# Substitutions in a minibinder against a BrnT family toxin

The target was a bacterial BrnT family toxin: MEIEFDPAKDATNFAKHGVSLQAANVFDWDTAFEREDDRFDYGEIRIVALGLIGDHVHVLVFTEGSHDDAIRAISLRPAEKHEVRFYYGQV

The starting design was a 94-residue minibinder: GRAFARYLAREVQGRFLPGYSLADLEEIAYKLGAIYARNADHMDEEGARRTVRYHTIRLVKEYFGDVDPDAVEGMFKFVYEELKARHEYEKRLR

A model of the two together, with the target as the first chain:
Amino acid sequence: MEIEFDPAKDATNFAKHGVSLQAANVFDWDTAFEREDDRFDYGEIRIVALGLIGDHVHVLVFTEGSHDDAIRAISLRPAEKHEVRFYYGQV
Amino acid sequence: GRAFARYLAREVQGRFLPGYSLADLEEIAYKLGAIYARNADHMDEEGARRTVRYHTIRLVKEYFGDVDPDAVEGMFKFVYEELKARHEYEKRLR
Repeated sequence: MEIEFDPAKDATNFAKHGVSLQAANVFDWDTAFEREDDRFDYGEIRIVALGLIGDHVHVLVFTEGSHDDAIRAISLRPAEKHEVRFYYGQV
Repeated sequence: GRAFARYLAREVQGRFLPGYSLADLEEIAYKLGAIYARNADHMDEEGARRTVRYHTIRLVKEYFGDVDPDAVEGMFKFVYEELKARHEYEKRLR
């Protein structure tokens, strides 16, 4: 799966969260929790995924990419404590 | 779980991917089943369908590399409908 992102959004994400959107390339999809993000009308479907990058739980927001085997990463951040608890409490 | 994944793997192998490892197809089907069961109730039908599609493409590429895109699309459509039907049946039993 190819990870696409806007370089300007990557720069903003790194400044805010200390994580590059490139890290989504090693996101563990097989054990992730995904849900639709319906907080706003984005004009597109956005998914919030809670999953592992290495040993640490992260929150990835993404949408469909430019082609069939691509997604577009919108934001990526370390999970908060309550999100980590949710992640491990469901397994 | 595993019994359903084995059923899906046999059907996928026979219909779309002859000559591909049944054991690997079973692992792919098991992962797709777990992904669907974990996530489908948190999405509308279009979101759930897209989720199965991109994970089918991802997993097939991971296990087998380049595969005929038409075969992968056929596999996705079949697997999605089977997962959806089983999930709806299990919800009625609750």

The site on the target comprised strand residues Phe33 to Glu36, Ile47, Phe62 to Glu64 and Ile71, together with loop residues Met1, Trp29 to Ala32, Ile45, Asp68 and Asp69. All structures and binding outcomes below were computed predictions, not measurements.

## 1. Met43Ile

The first step made the substitution Met43Ile in a binder loop. The starting design had no reliable placement on the target, so the methionine's contacts were unknown. Given Met43Ile, the model expected diminished binding. The variant could not be placed either, leaving the decline unexplained, and the start remained the running best.

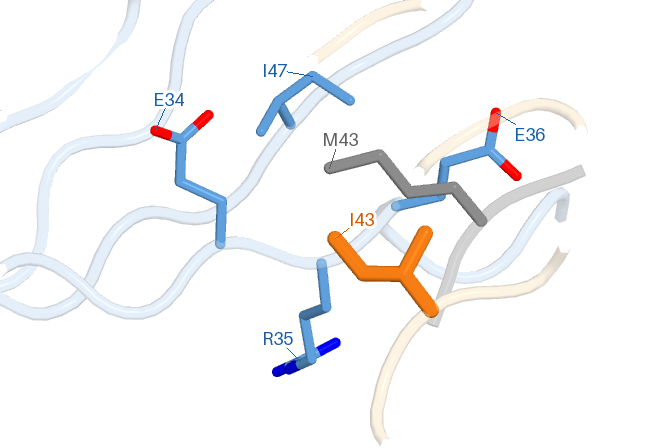
Binder Met43Ile, with the old side chain in gray, the new one in orange, and target Glu34, Arg35, Glu36 and Ile47 in blue. In every panel, a dashed line is a polar contact in that particular model; a bond that most other predictions lack is treated as absent in the text.

## 2. Glu46Met and Arg58Tyr

Glu46Met and Arg58Tyr replaced two charged residues in binder helix 3, neither with known contacts. The change seemed to hurt predicted binding and was dropped. The pose stayed uncertain, offering no structural explanation.

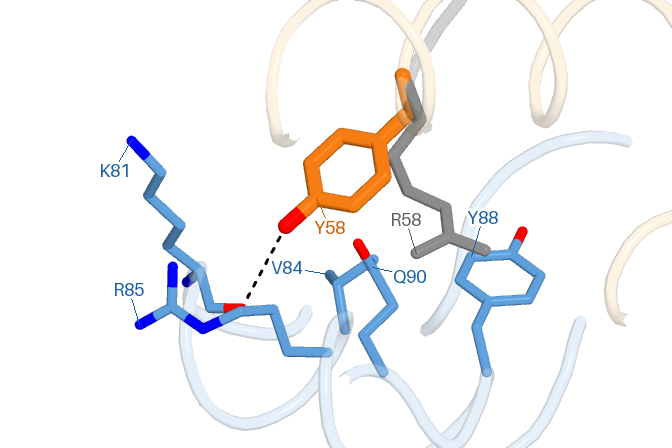
Binder Arg58Tyr near target Lys81, Val84, Arg85 and Tyr88, with the old binder laid onto the new pose.

## 3. Arg53Lys

Arg53Lys exchanged one positive side chain, its partners unknown, for another in helix 3. Relative to the running best, the variant improved predicted binding and was carried forward. The binder now took a credible pose, with Lys53 lying against target Asp68 in a salt bridge. Since the charge was unchanged, lysine's shorter reach or smaller tip may have suited this spot.

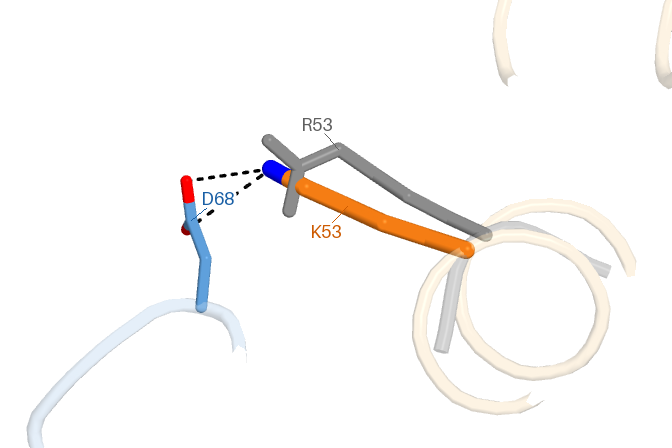
Binder Arg53Lys beside target Asp68.

## 4. Arg38Trp

Arg38Trp replaced a helix 2 arginine that hydrogen-bonded to the backbone of target Asp30 and Ala32 and rested on Thr31, Ala32 and Phe33. Given this substitution, the model expected greatly diminished binding, and Arg38 was retained. The variant had no dependable pose, probably because a rigid indole could not reproduce arginine's spread of hydrogen bonds.

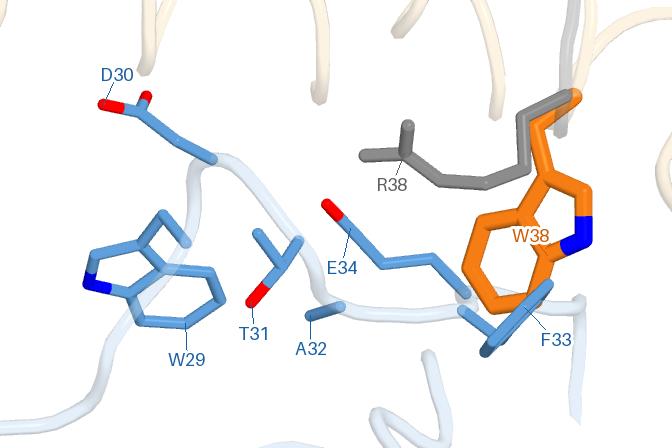
Binder Arg38Trp laid onto the earlier design's pose, beside target Trp29 to Glu34.

## 5. Arg38Glu and Arg50Lys

Arg38Glu reversed the charge of that same arginine, while Arg50Lys altered a helix 3 residue that lay against target Ile45 and Glu64, hydrogen-bonding to the former's backbone and salt-bridging the latter. The pair appeared to hurt predicted binding badly and was discarded. The binder again lost its defined placement. Glutamate cannot donate hydrogen bonds to backbone carbonyls and may have been repelled by target Asp30, but its effect was not isolated.

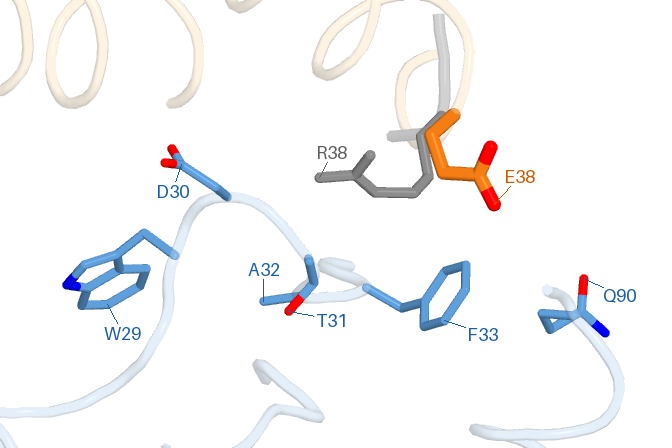
Binder Arg38Glu with target Trp29 to Phe33 and Gln90.

## 6. Tyr54Arg

Tyr54Arg replaced a helix 3 ring that touched target Met1, Phe62 and Ile71. The variant greatly improved modelled binding and became the running best. Arg54 kept contact with target Met1 and Phe62 and added a salt bridge to Glu34. Binder Arg50 also gained a bridge to target Glu36, although binder His42 and Met43 lost some contacts. Arginine plausibly suited this mixed surface by laying its carbon chain on hydrophobic residues while its tip reached an acid.

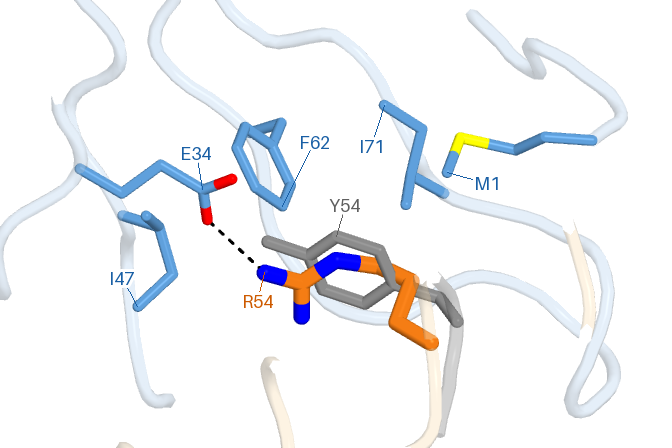
Binder Tyr54Arg among target Met1, Glu34, Ile47, Phe62 and Ile71.

## 7. Asp44Ala and Arg54Lys

Asp44Ala removed a binder loop charge close to the like-charged target Glu36, and Arg54Lys shortened the residue bridging to target Glu34. Given both, the model expected weaker binding, and neither was kept. Lys54 preserved the bridge and touched target Met1, Phe62 and Ile71. Binder Ala44 only grazed target Glu36, and binder Arg50 lost its bridge to that residue. This loss may have mattered, but the cost could not be assigned to either substitution.

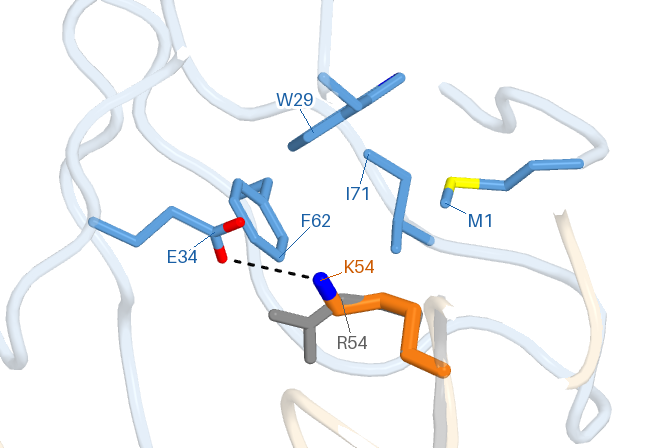
Binder Arg54Lys among target Met1, Trp29, Glu34, Phe62 and Ile71.

## 8. Asn39Ser

Asn39Ser shortened a helix 2 residue that contacted target Phe33 and Glu34 and hydrogen-bonded to the Glu34 backbone. The change seemed to hurt computed binding, so Asn39 stayed. Serine scarcely reached target Glu34 and was probably too short for the hydrogen bond. New contacts from binder Met43 to target Arg35 and Ile47 did not compensate.

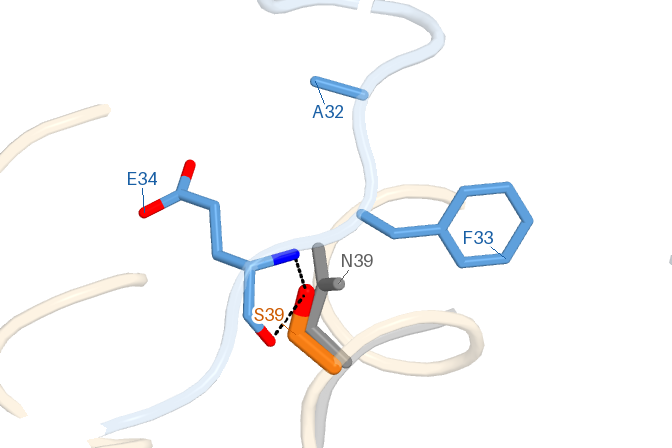
Binder Asn39Ser beside target Ala32, Phe33 and Glu34.

## 9. Gly47Ala and Arg50Trp

Gly47Ala and Arg50Trp both fell in helix 3, where the glycine brushed target Glu36 and the arginine bridged to Glu36 and touched Ile45. Against the running best, the variant improved predicted binding, and both substitutions were carried forward. Binder Ala47 settled against target Glu36, while Trp50 spread across target Ile45, Ile47, Phe62, Thr63, Glu64 and Ile71. Binder His42 regained a backbone hydrogen bond with target Glu36, and binder Arg38 gained one to the backbone of target Trp29. Covering the largely hydrophobic patch likely outweighed the lost salt bridge, though either substitution could have contributed.

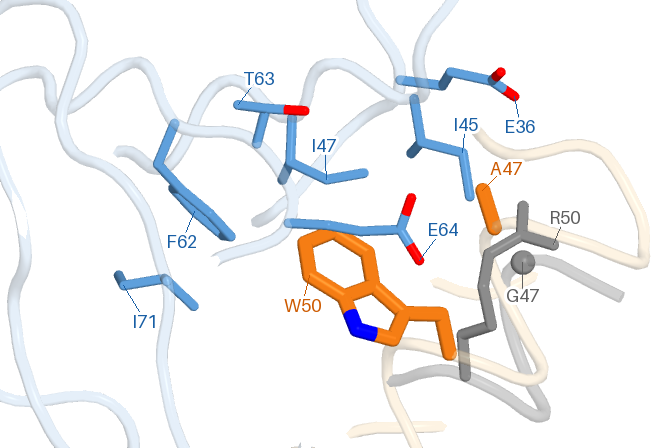
Binder Arg50Trp and Gly47Ala with target Glu36, Ile45, Ile47, Phe62 and Ile71.

## 10. Met43Phe

Met43Phe put a ring in the binder loop, where methionine lay along target Glu34, Arg35 and Glu36. Given this substitution, the model expected much weaker binding, and Met43 was retained. Phenylalanine kept those contacts and added target Ile47, while binder Arg38 lost its bond to target Trp29. The contacts did not explain so large a decline, though the position may need a flexible, unbranched chain.

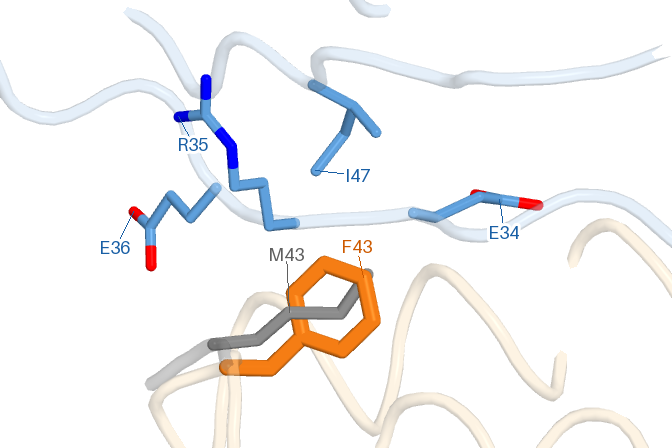
Binder Met43Phe beside target Glu34, Arg35, Glu36 and Ile47.

## 11. Glu46Tyr

Glu46Tyr replaced a helix 3 residue resting on target Ile45. The change seemed to do little to predicted binding and was not adopted. Tyrosine kept that contact and both touched and hydrogen-bonded to target Glu64. The new bond may merely have replaced bonds to water.

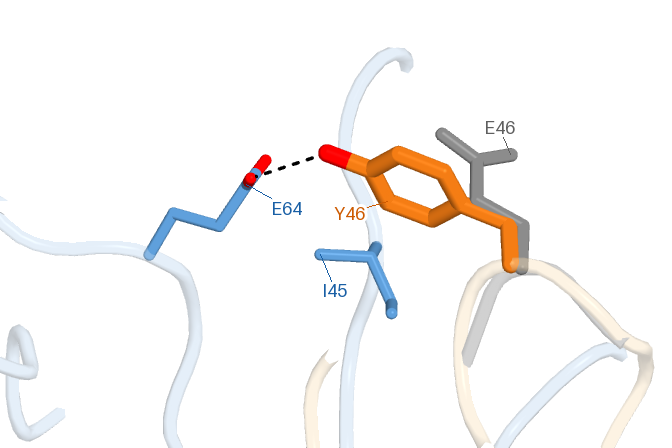
Binder Glu46Tyr beside target Ile45 and Glu64.

## 12. Asp44Asn

Asp44Asn neutralized the loop aspartate, which hydrogen-bonded through its backbone to target Glu36 despite their like charges. The variant did essentially nothing to modelled binding, and the running best stood. Asparagine kept the backbone bond and added another hydrogen bond to target Glu36, so the original repulsion was probably inexpensive.

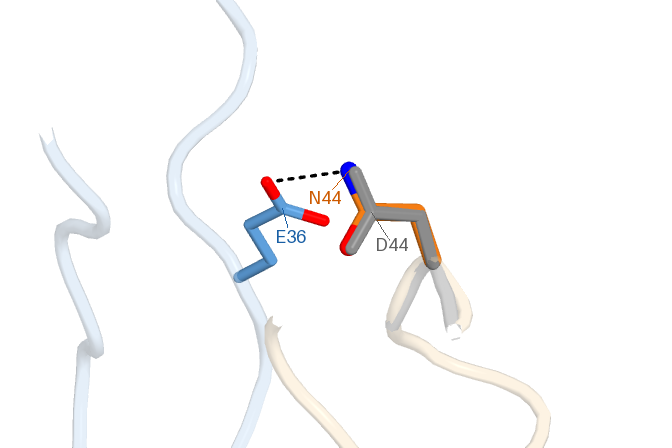
Binder Asp44Asn beside target Glu36.

## 13. Trp50Ile

Trp50Ile put a smaller hydrophobic residue in place of the helix 3 ring spanning the patch around target Ile47 and Phe62. Given Trp50Ile, the model expected diminished binding, and tryptophan stayed. Isoleucine reached only target Ile45 and Glu64, although binder Met43 picked up target Ile47. This suggested that breadth mattered here as well as hydrophobicity.

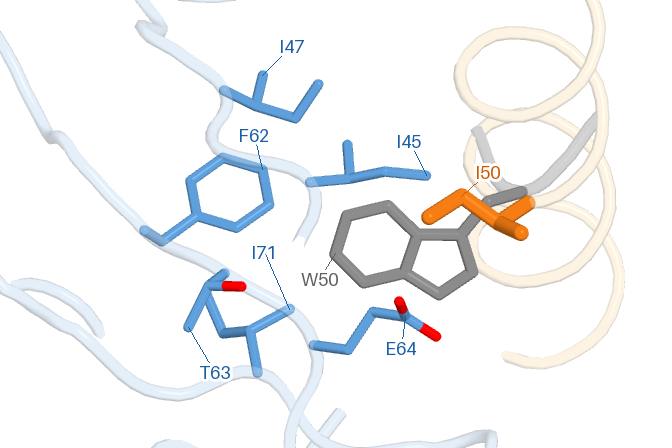
Binder Trp50Ile with target Ile45, Ile47, Phe62, Thr63, Glu64 and Ile71.

## 14. Ile57Met

Ile57Met changed a helix 3 residue lying against target Asp68 and Asp69. The substitution appeared to leave predicted binding about the same and was not kept. Methionine touched the same residues, suggesting that this target loop accepted either shape.

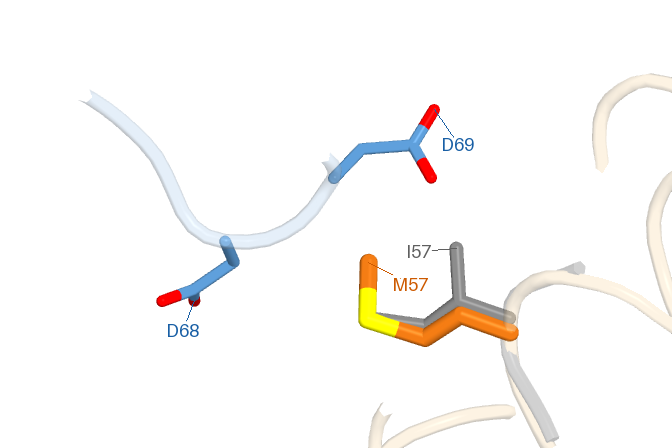
Binder Ile57Met beside target Asp68 and Asp69.

## 15. Asn39Lys

Asn39Lys placed a positive charge in helix 2, where asparagine touched target Glu34 and hydrogen-bonded to its backbone. The variant sharply reduced predicted binding and was discarded. Lysine formed a salt bridge with target Glu34 but gave up the backbone bond, and binder Arg38, Met43 and Lys53 also lost contacts. As with serine, the result pointed to a need for asparagine's particular length and hydrogen bonding.

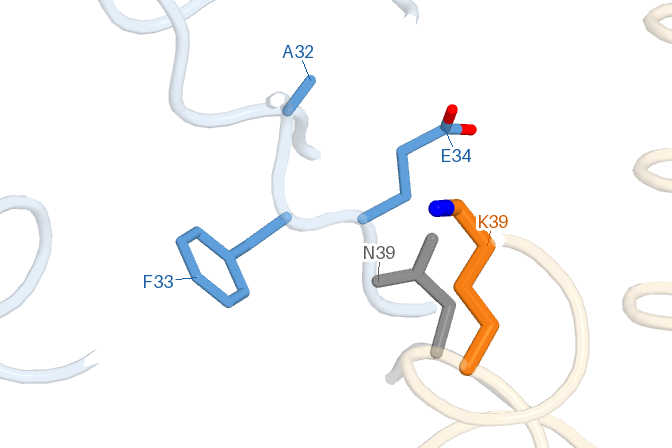
Binder Asn39Lys beside target Ala32, Phe33 and Glu34.

## 16. Met43Lys and Arg54Asp

Met43Lys charged the loop residue lying along target Glu34 to Glu36. Arg54Asp reversed the helix 3 charge that paired with target Glu34 beside Phe62 and Ile71. Given the two, the model expected far weaker binding, and both were dropped. No trustworthy pose remained. Repulsion between binder Asp54 and target Glu34 was a plausible cause, but it could not be separated from the loss of methionine.

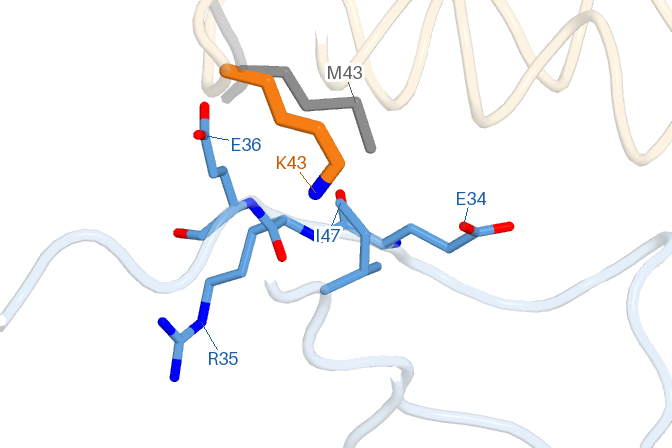
Binder Met43Lys laid onto the earlier design's pose, beside target Glu34, Arg35, Glu36 and Ile47.

## 17. Ala47Trp

Ala47Trp enlarged the helix 3 residue that sat against target Glu36. The change seemed to hurt predicted binding severely, and alanine was retained. Tryptophan touched target Glu36, Ile45 and Ile47, but binder His42 lost its backbone bond to target Glu36, binder Met43 lost contact with that residue, and binder Arg38 lost its bond to target Trp29. The bulky ring probably displaced the neighboring binder loop.

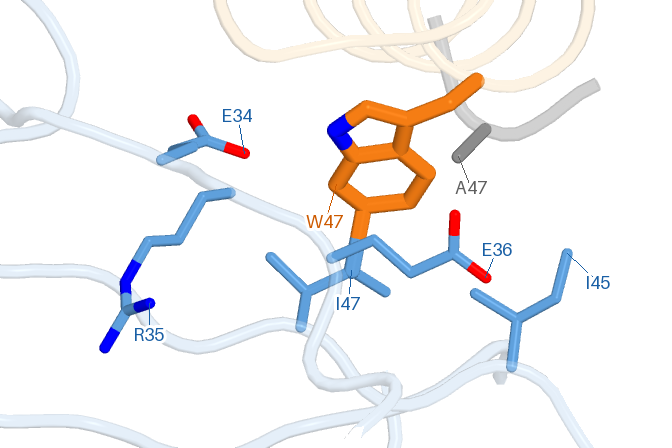
Binder Ala47Trp among target Glu34, Arg35, Glu36, Ile45 and Ile47.

## The best design and what the predictions favored

The best design carried Gly47Ala, Arg50Trp, Arg53Lys and Tyr54Arg. Its interface was confidently modelled, and its predicted binding was far better than that of the start. Its sequence was: GRAFARYLAREVQGRFLPGYSLADLEEIAYKLGAIYARNADHMDEEAARWTVKRHTIRLVKEYFGDVDPDAVEGMFKFVYEELKARHEYEKRLR

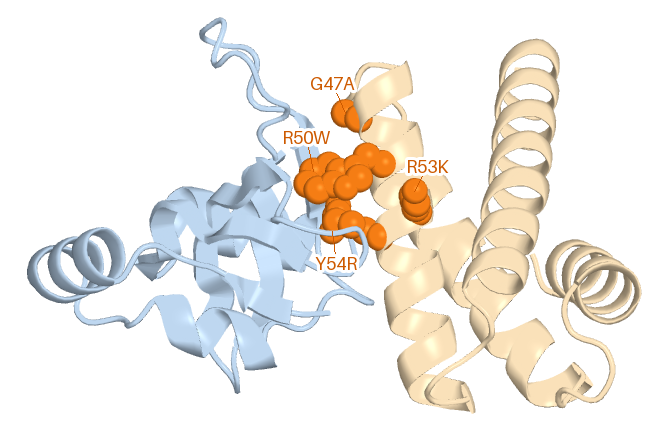
The final complex, with the target in pale blue, the binder in pale orange, and side chains that differ from the start as orange spheres.

The predictions favored a binder that covered the target's hydrophobic patch and met the surrounding acids with positive charges. This meant a broad aromatic residue at binder position 50, over target Ile45, Ile47, Phe62 and Ile71, with arginine at 54 facing target Glu34 and lysine at 53 facing target Asp68. Binder Lys31 and Arg58 also bridged to target Asp30, and binder Lys61 to target Asp69, though none was tested alone.

Along the target's exposed backbone, the model preferred the hydrogen-bond donors Arg38 and Asn39 on the binder. It also favored flexible methionine at 43 and a small residue at 47, beside the backbone pairing of binder His42 with target Glu36. Binder positions 44, 46 and 57 tolerated the single substitutions tried without benefit.

The predictions argued against large rings at binder positions 38, 43 and 47, isoleucine at 43 or 50, and serine or lysine at 39. Acids at 38 and 54 also looked unfavorable, although both were tested only in pairs. Added contacts did not pay off where they came at the expense of the binder's hydrogen bonds to the backbone of target Trp29 to Glu36, unless, as in the case of Arg54, other favorable changes appeared to offset the loss.